# Mutating a minibinder against a putative Fis-like DNA-binding protein

The target is a putative Fis-like DNA-binding protein from unclassified Nitrospinota, possibly a single domain of it.

Target sequence: MKEIHGAKDKEGCSCTFEDVLKSKLQKHLSKMKHLNNGNLYDTIINLAEEPLIRMVLDETKGNQVKASEILGLNRNTLRKKIKDLKIKVK

Starting minibinder sequence: MKKEELEDKITKILKEFAREMAEVLYEALKEEGLPYRKAVIAAFLFMLEFSIEAIELIEEGEEEEVEEVVKRYREFLRAYLKEFKKAQ

Predicted structure:
Amino acid sequence: MKEIHGAKDKEGCSCTFEDVLKSKLQKHLSKMKHLNNGNLYDTIINLAEEPLIRMVLDETKGNQVKASEILGLNRNTLRKKIKDLKIKVK
Amino acid sequence: MKKEELEDKITKILKEFAREMAEVLYEALKEEGLPYRKAVIAAFLFMLEFSIEAIELIEEGEEEEVEEVVKRYREFLRAYLKEFKKAQ
């Protein structure tokens, strides 16, 4: 069973969350060098986020307000992720 | 194996795995109140571990075994999320 260390509830900077993920990634870099030459973190994050957001949007039939409520995200944050991930919505 | 061919196979397999993880995480997010940030963290960590095992299988010419690894990690994620909820 995997544990998520370093993802403790610090208020403040989202850099703590990102720092934990980058640390975990760095431990595996030698095995993952085939995937990427420096954007592996972004690649994996986008792969993890896109299908989840798409699934919620399908459930809400493209209603981004309802999707943001289900995801627990600020509406503007969700809008930015949809644009950055190039997810088609109405 | 050519570098570009390996990267394409790995990317395709990771996309399939991410979709499998999303199904499990969506249920937890919707039904159990799992925060989005924690769902992404779990997906990221499981994708790292999966990718290591999948890359080894592809490099050894055992690409067909990857689907069993996907199924195993899907079950690992379900178990992890149930234990995570109980530990709250």

All structures and binding outcomes here are computed predictions, and none has been measured.

## Contacts near target His34 and Glu49

Trial 1 puts threonine in place of binder Glu7, lysine in place of Ile10 and methionine in place of Ala79. It ranks worse than the starting design, which serves as the baseline until a trial outranks it. In helix 1, Glu7 rests against target His34, and Ile10 against target His34 and Leu35. Neither replacement holds on, and binder Leu6 and Leu14 also let go. Losing this patch is the likely cost, though position 79, away from the target, may contribute.

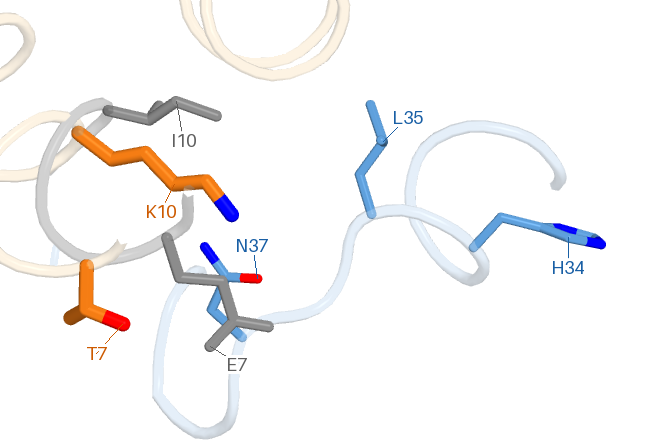
Lysine in place of Ile10 and threonine in place of Glu7 near target His34 and Leu35, with old side chains gray, new ones orange and target residues blue. These views use one predicted model apiece and draw its polar contacts as dashes; the text follows the consensus of the predictions, so the two can differ.

Trial 2, with tryptophan in place of Tyr26 and arginine in place of Val40, is computed to be unfavorable. Tryptophan keeps the tyrosine's contacts with target Met55 and Glu59 but loses Val56. In helix 2, arginine turns packing against target Glu49 into a salt bridge, yet brings its positive charge near target Lys81. Binder Tyr36 also loses its hydrogen bond to that glutamate, so the bridge may displace more than it adds.

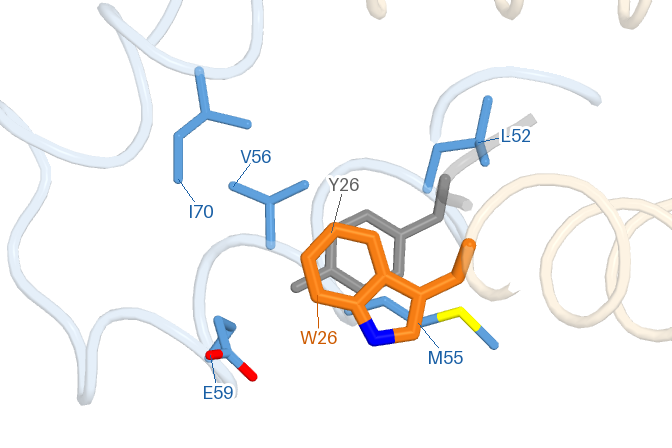
Tryptophan in place of Tyr26, beside target Met55, Val56 and Glu59.

## Around target Met1 and Pro51

Trial 3 combines tyrosine in place of Ile10, glutamine in place of Phe46 and isoleucine in place of Tyr80, and ranks far worse. In the baseline, Ile10 meets target His34 and Leu35, while Tyr80 in helix 3 meets target Met1. Phe46 has no stable target contact but may support the binder's fold. The variant cannot be placed reliably on the target, so its contacts are unknown.

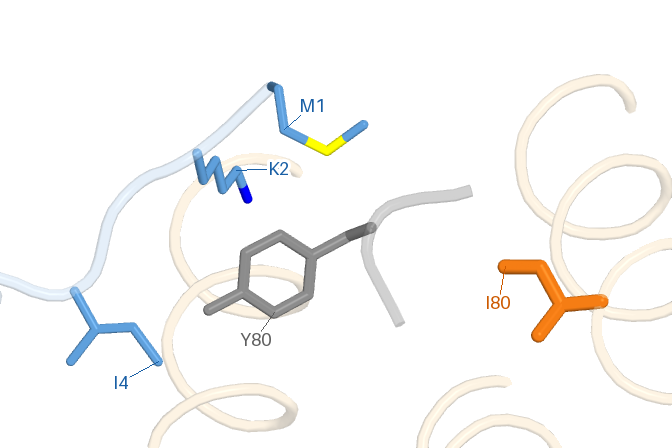
Isoleucine in place of Tyr80, overlaid on the baseline pose near target Met1, Lys2 and Ile4.

With leucine in place of Ala22 and lysine in place of Arg37, trial 4 also ranks far worse. Ala22 sits against target Pro51 and Leu52, and Arg37 against target Phe17. No dependable complex is predicted afterward. Leucine may be too bulky where helix 1 approaches the target closely.

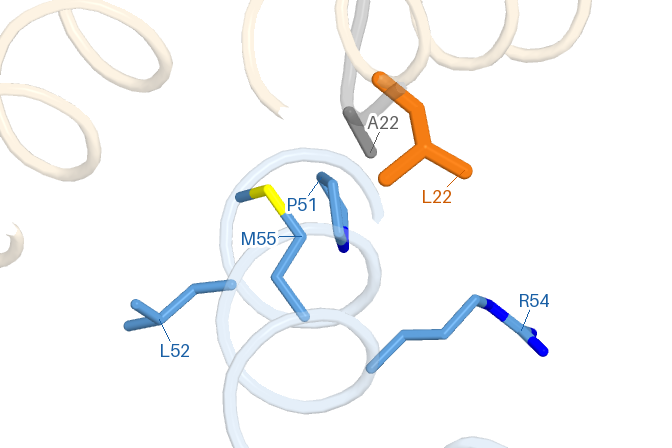
Leucine in place of Ala22, facing target Pro51, Leu52 and Met55.

## The polar edges

Trial 5 puts serine in place of binder Glu59 and alanine in place of Phe76, and ranks worse. The glutamate hydrogen-bonds to target His34, whereas the shorter serine finds no lasting partner, and the binder shifts. Position 76 has no stable target contact either way, but removing its ring could loosen the helical bundle.

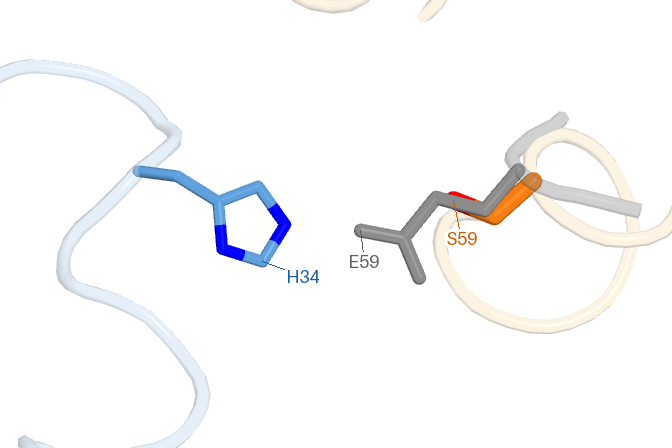
Serine in place of binder Glu59, near target His34.

In trial 6, leucine in place of Glu7, phenylalanine in place of Tyr26 and serine in place of binder Glu59 are computed to be strongly unfavorable. Both glutamates contact target His34 in the baseline, while Tyr26 lies against target Met55, Val56 and Glu59. The variant has no trustworthy placement, so contacts cannot show which change matters most.

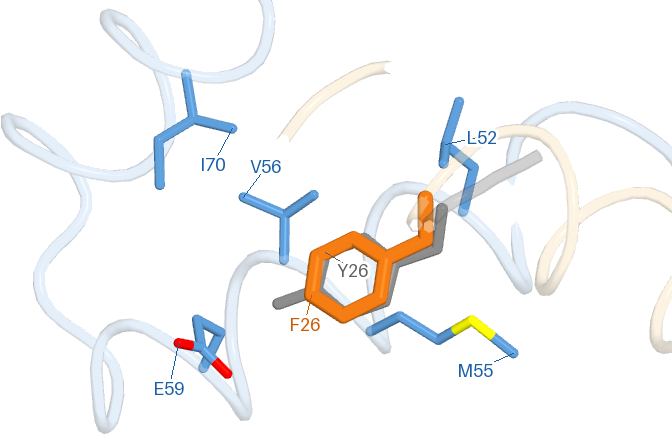
Phenylalanine in place of Tyr26, beside target Met55, Val56 and Glu59.

Trial 7 introduces glutamine in place of Lys30 and isoleucine in place of binder Glu49, and ranks worse. Lys30 only grazes target Glu59, while binder Glu49 hydrogen-bonds to target His28, which an isoleucine side chain cannot do. Neither new residue keeps a contact. The binder also shifts and releases target Phe17, which may be part of the cost.

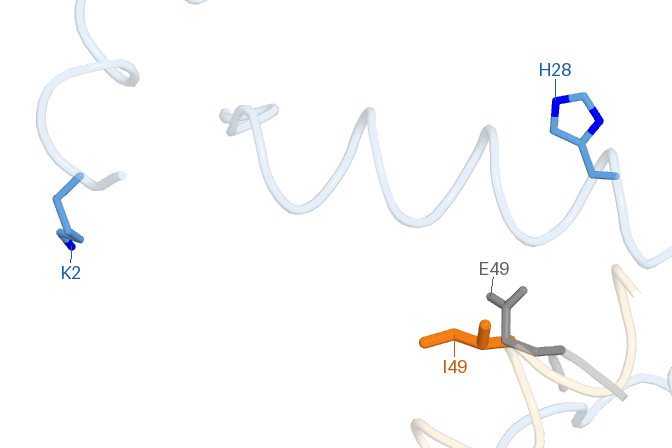
Isoleucine in place of binder Glu49, near target Lys2 and His28.

## The surfaces around target Met55 and Leu25

Trial 8 introduces serine in place of Lys3 and proline in place of Glu23, and ranks better. Position 3 has no stable target contact before or after, and proline lies against target Met55 as the glutamate does. Nearby, binder Ala18 gains target Pro51, binder Leu25 gains target Leu52, and Ala22 trades target Leu52 for Met55. Arg37 releases target Phe17.

Proline usually disturbs a helix, but here it may settle helix 1 against a hydrophobic surface, although it is not tested alone. Both mutations enter the baseline.

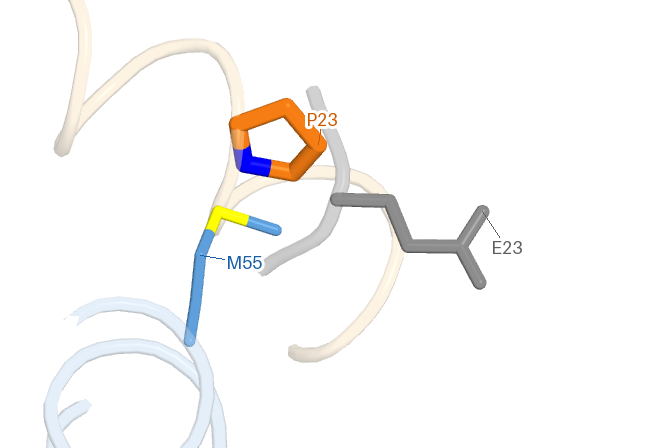
Proline in place of Glu23, against target Met55.

Trial 9 puts leucine in place of Tyr26, valine in place of Leu48 and threonine in place of binder Glu49, and is computed to be favorable. Leu26 keeps target Met55 and Val56 but gives up Glu59 and Ile70. Binder Lys30 takes these over, forming a salt bridge with the first and packing against the second. Val48 retains target Leu25 but not Lys24, and Thr49 loses the glutamate's contacts with target Ile4 and His28.

The smaller residue at 26 may make room for Lys30, but no mutation can be credited alone. All three join the baseline.

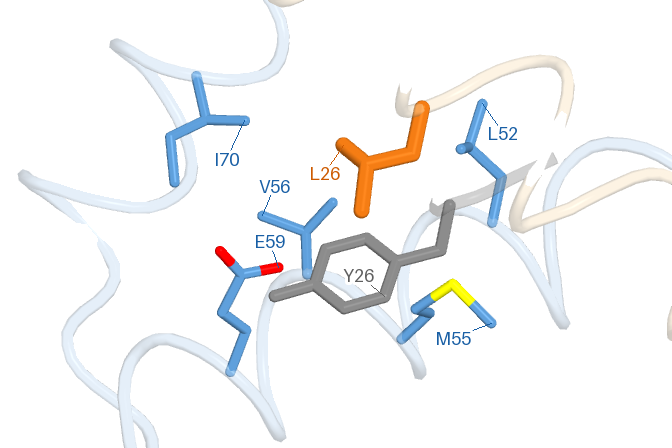
Leucine in place of Tyr26, with target Met55, Val56, Glu59 and Ile70.

Valine in place of Arg19, tyrosine in place of Lys30 and phenylalanine in place of Val48 make up trial 10, which ranks worse than this new baseline. Position 19 still just brushes target Pro51. Phe48 reaches beyond target Leu25 to Leu40 and Ile44, while Tyr30 keeps target Ile70 but forfeits the salt bridge. The added packing may not repay the lost charge pair.

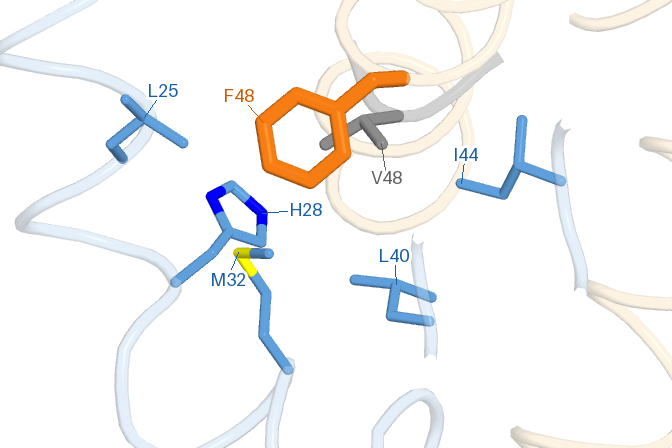
Phenylalanine in place of Val48, among target Leu25, Leu40 and Ile44.

## Target Leu47, Pro51 and the periphery

Trial 11, with arginine in place of Lys15 and lysine in place of Arg37, ranks about the same and is not kept. Both mutations preserve positive charge. Position 15 still leans on target Leu47, and position 37 remains without a stable partner.

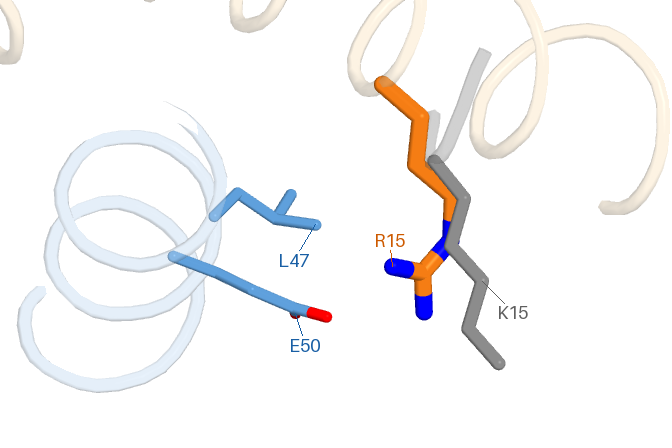
Arginine in place of Lys15, near target Leu47 and Glu50.

Trial 12 puts aspartate in place of Ala18 and asparagine in place of Arg19, and ranks far worse. Ala18 sits against target Pro51, which Arg19 only grazes. No reliable complex emerges, plausibly because aspartate brings a charge into a close, nonpolar contact.

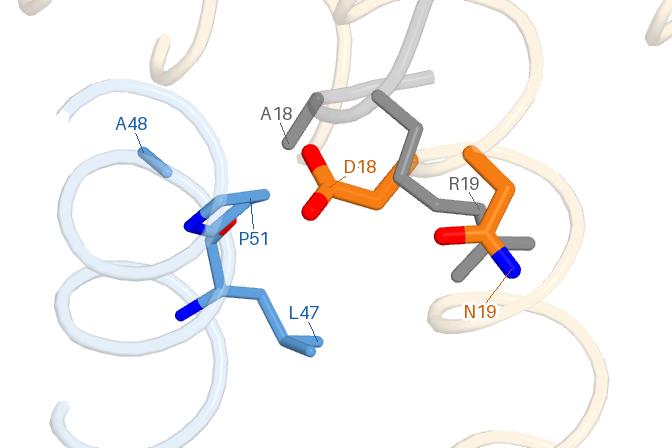
Aspartate in place of Ala18 and asparagine in place of Arg19, near target Leu47, Ala48 and Pro51.

In trial 13, glycine in place of Glu7, alanine in place of Glu56 and arginine in place of Glu83 are computed to be roughly neutral, and the baseline stands. None of these glutamates holds the target in the baseline, and afterward only Gly7 brushes target His34. There seems to be little at stake here.

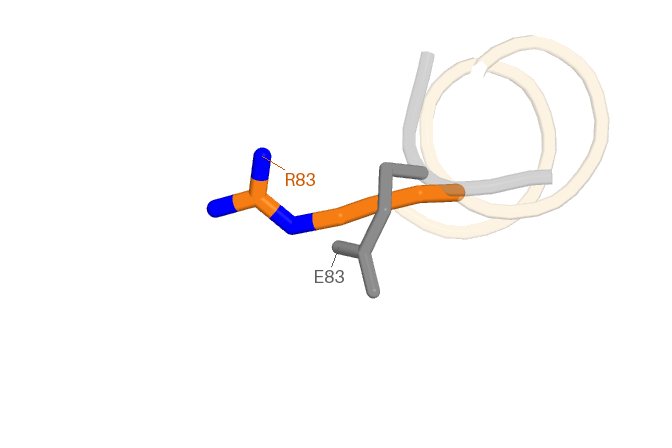
Arginine in place of Glu83, with the baseline binder overlaid on the new pose and no target residue close enough to draw.

## The middle of the interface

Trial 14 combines lysine in place of Tyr36 with serine in place of Ile52 and ranks far worse. Tyr36 hydrogen-bonds to target Glu49 and nestles among target Leu71, Leu73 and Lys81, while Ile52 meets target His28. The variant has no convincing placement. Lysine lacks the ring and may repel target Lys81, and serine offers little packing surface.

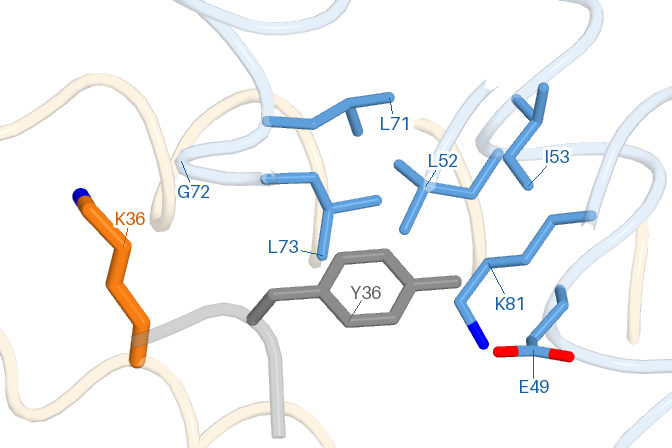
Lysine in place of Tyr36, overlaid on the baseline pose among target Glu49, Leu71, Leu73 and Lys81.

With aspartate in place of Ser3, proline in place of binder Leu25 and leucine in place of Tyr73, trial 15 is computed to be strongly unfavorable. Ser3 grazes target His34, binder Leu25 presses on target Leu52, and Tyr73 has no stable target contact. No dependable complex results, perhaps because another proline so near Pro23 distorts helix 1.

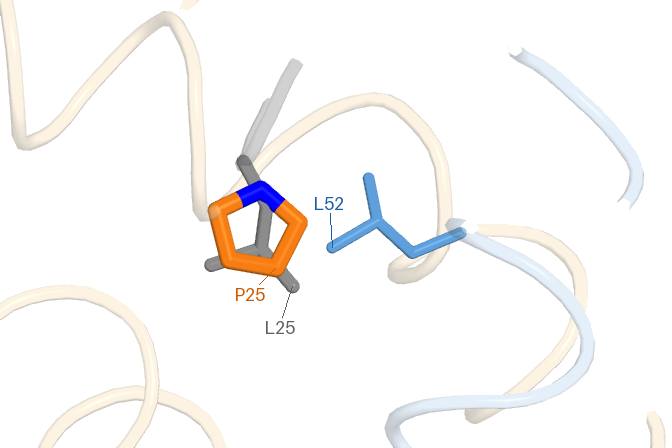
Proline in place of binder Leu25, overlaid on the baseline pose beside target Leu52.

Trial 16 puts aspartate in place of Met47 and glutamine in place of Val48, and ranks far worse. Met47 covers target Ile44, Leu47 and Ala48, and Val48 meets target Leu25. Afterward the binder shifts, with Asp47 merely skimming target Leu47 and Gln48 skimming target Ile44. Polar groups probably fit poorly because this hydrophobic surface cannot replace their hydrogen bonds to water.

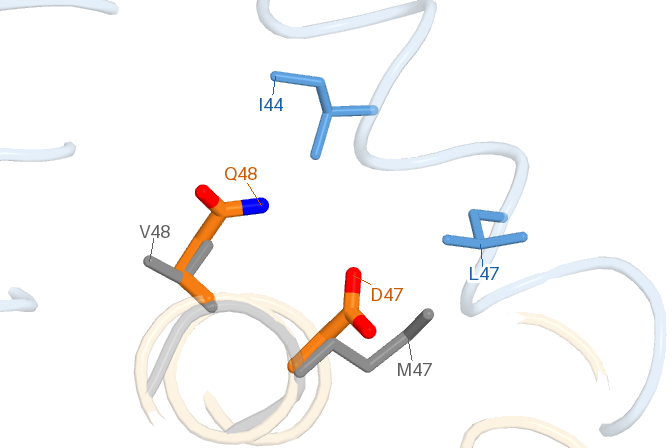
Aspartate in place of Met47 and glutamine in place of Val48 near target Ile44 and Leu47, with the baseline binder overlaid on the new pose.

Trial 17, with arginine in place of Lys15 and isoleucine in place of Phe44, ranks worse. Arg15 keeps target Leu47, as in the neutral trial 11, so suspicion falls on position 44. Isoleucine there retains target Ile44 and Ile45 but lacks the ring's reach to Tyr41. Binder Val40 also loses target Ile45.

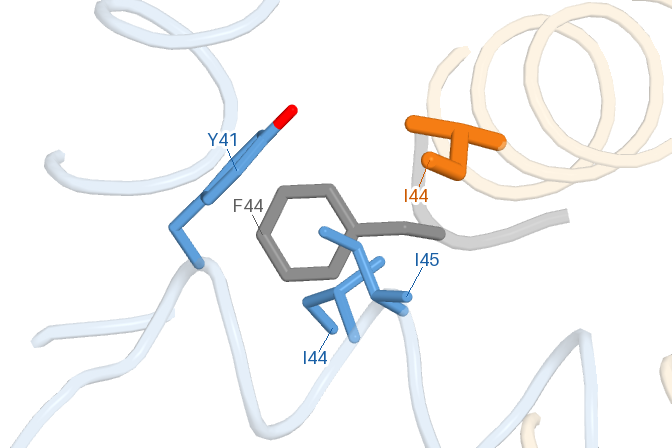
Isoleucine in place of binder Phe44, facing target Tyr41, Ile44 and Ile45.

In trial 18, isoleucine in place of Leu14, threonine in place of Tyr36 and tyrosine in place of Glu56 are computed to be strongly unfavorable. Leu14 rests on target Leu47, and Glu56 has no stable partner. The variant cannot be placed reliably. Threonine is probably too short to span target Glu49, Leu71 and Leu73 as Tyr36 does.

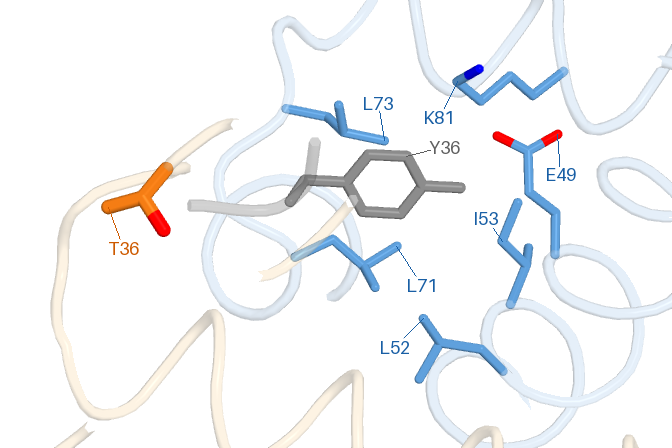
Threonine in place of Tyr36, overlaid on the baseline pose among target Glu49, Leu71, Leu73 and Lys81.

Trial 19 pairs proline in place of Ala22 with phenylalanine in place of Leu29 and ranks far worse. Ala22 fits against target Pro51 and Met55, and Leu29 against target Leu52 and Leu71. No credible complex is predicted. Consecutive prolines may deform helix 1, or the ring may crowd its site.

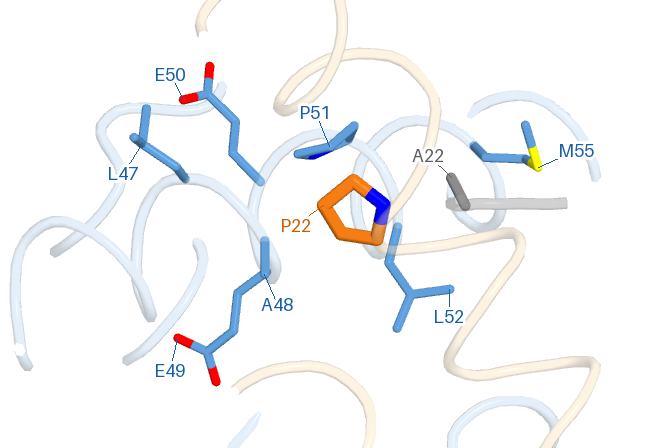
Proline in place of Ala22, overlaid on the baseline pose near target Pro51, Leu52 and Met55.

## The interface as a whole

The best design comes from trial 9 and ranks far better than the start. It carries serine in place of Lys3, proline in place of Glu23, leucine in place of Tyr26, valine in place of Leu48 and threonine in place of Glu49.

Final sequence: MKSEELEDKITKILKEFAREMAPVLLEALKEEGLPYRKAVIAAFLFMVTFSIEAIELIEEGEEEEVEEVVKRYREFLRAYLKEFKKAQ

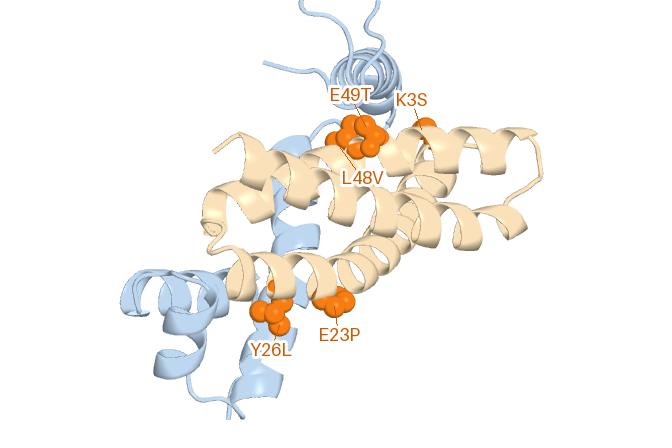
The final complex, with the target pale blue, the binder pale orange and side chains that differ from the start as orange spheres.

The predictions favor a largely hydrophobic face on two binder helices, though each residue's role is inferred from grouped mutations. On helix 1, they favor small residues at 18 and 22 against target Pro51, with Pro23 beside target Met55. Leucines at 25, 26 and 29 cover target Leu52, Met55, Val56 and Leu71, and Lys30 pairs with target Glu59.

On helix 2, they favor tyrosine at 36 for its ring and its hydrogen bond to target Glu49, and an aromatic residue at 44 that reaches target Tyr41. Nonpolar side chains at 47 and 48 suit target Ile44, Leu47 and Leu25.

The predictions argue against charged or polar residues at 18, 47 and 48, added bulk at 22, and further prolines at 22 or 25. They also disfavor new contacts that come at the expense of the Tyr36 hydrogen bond or the Lys30 salt bridge.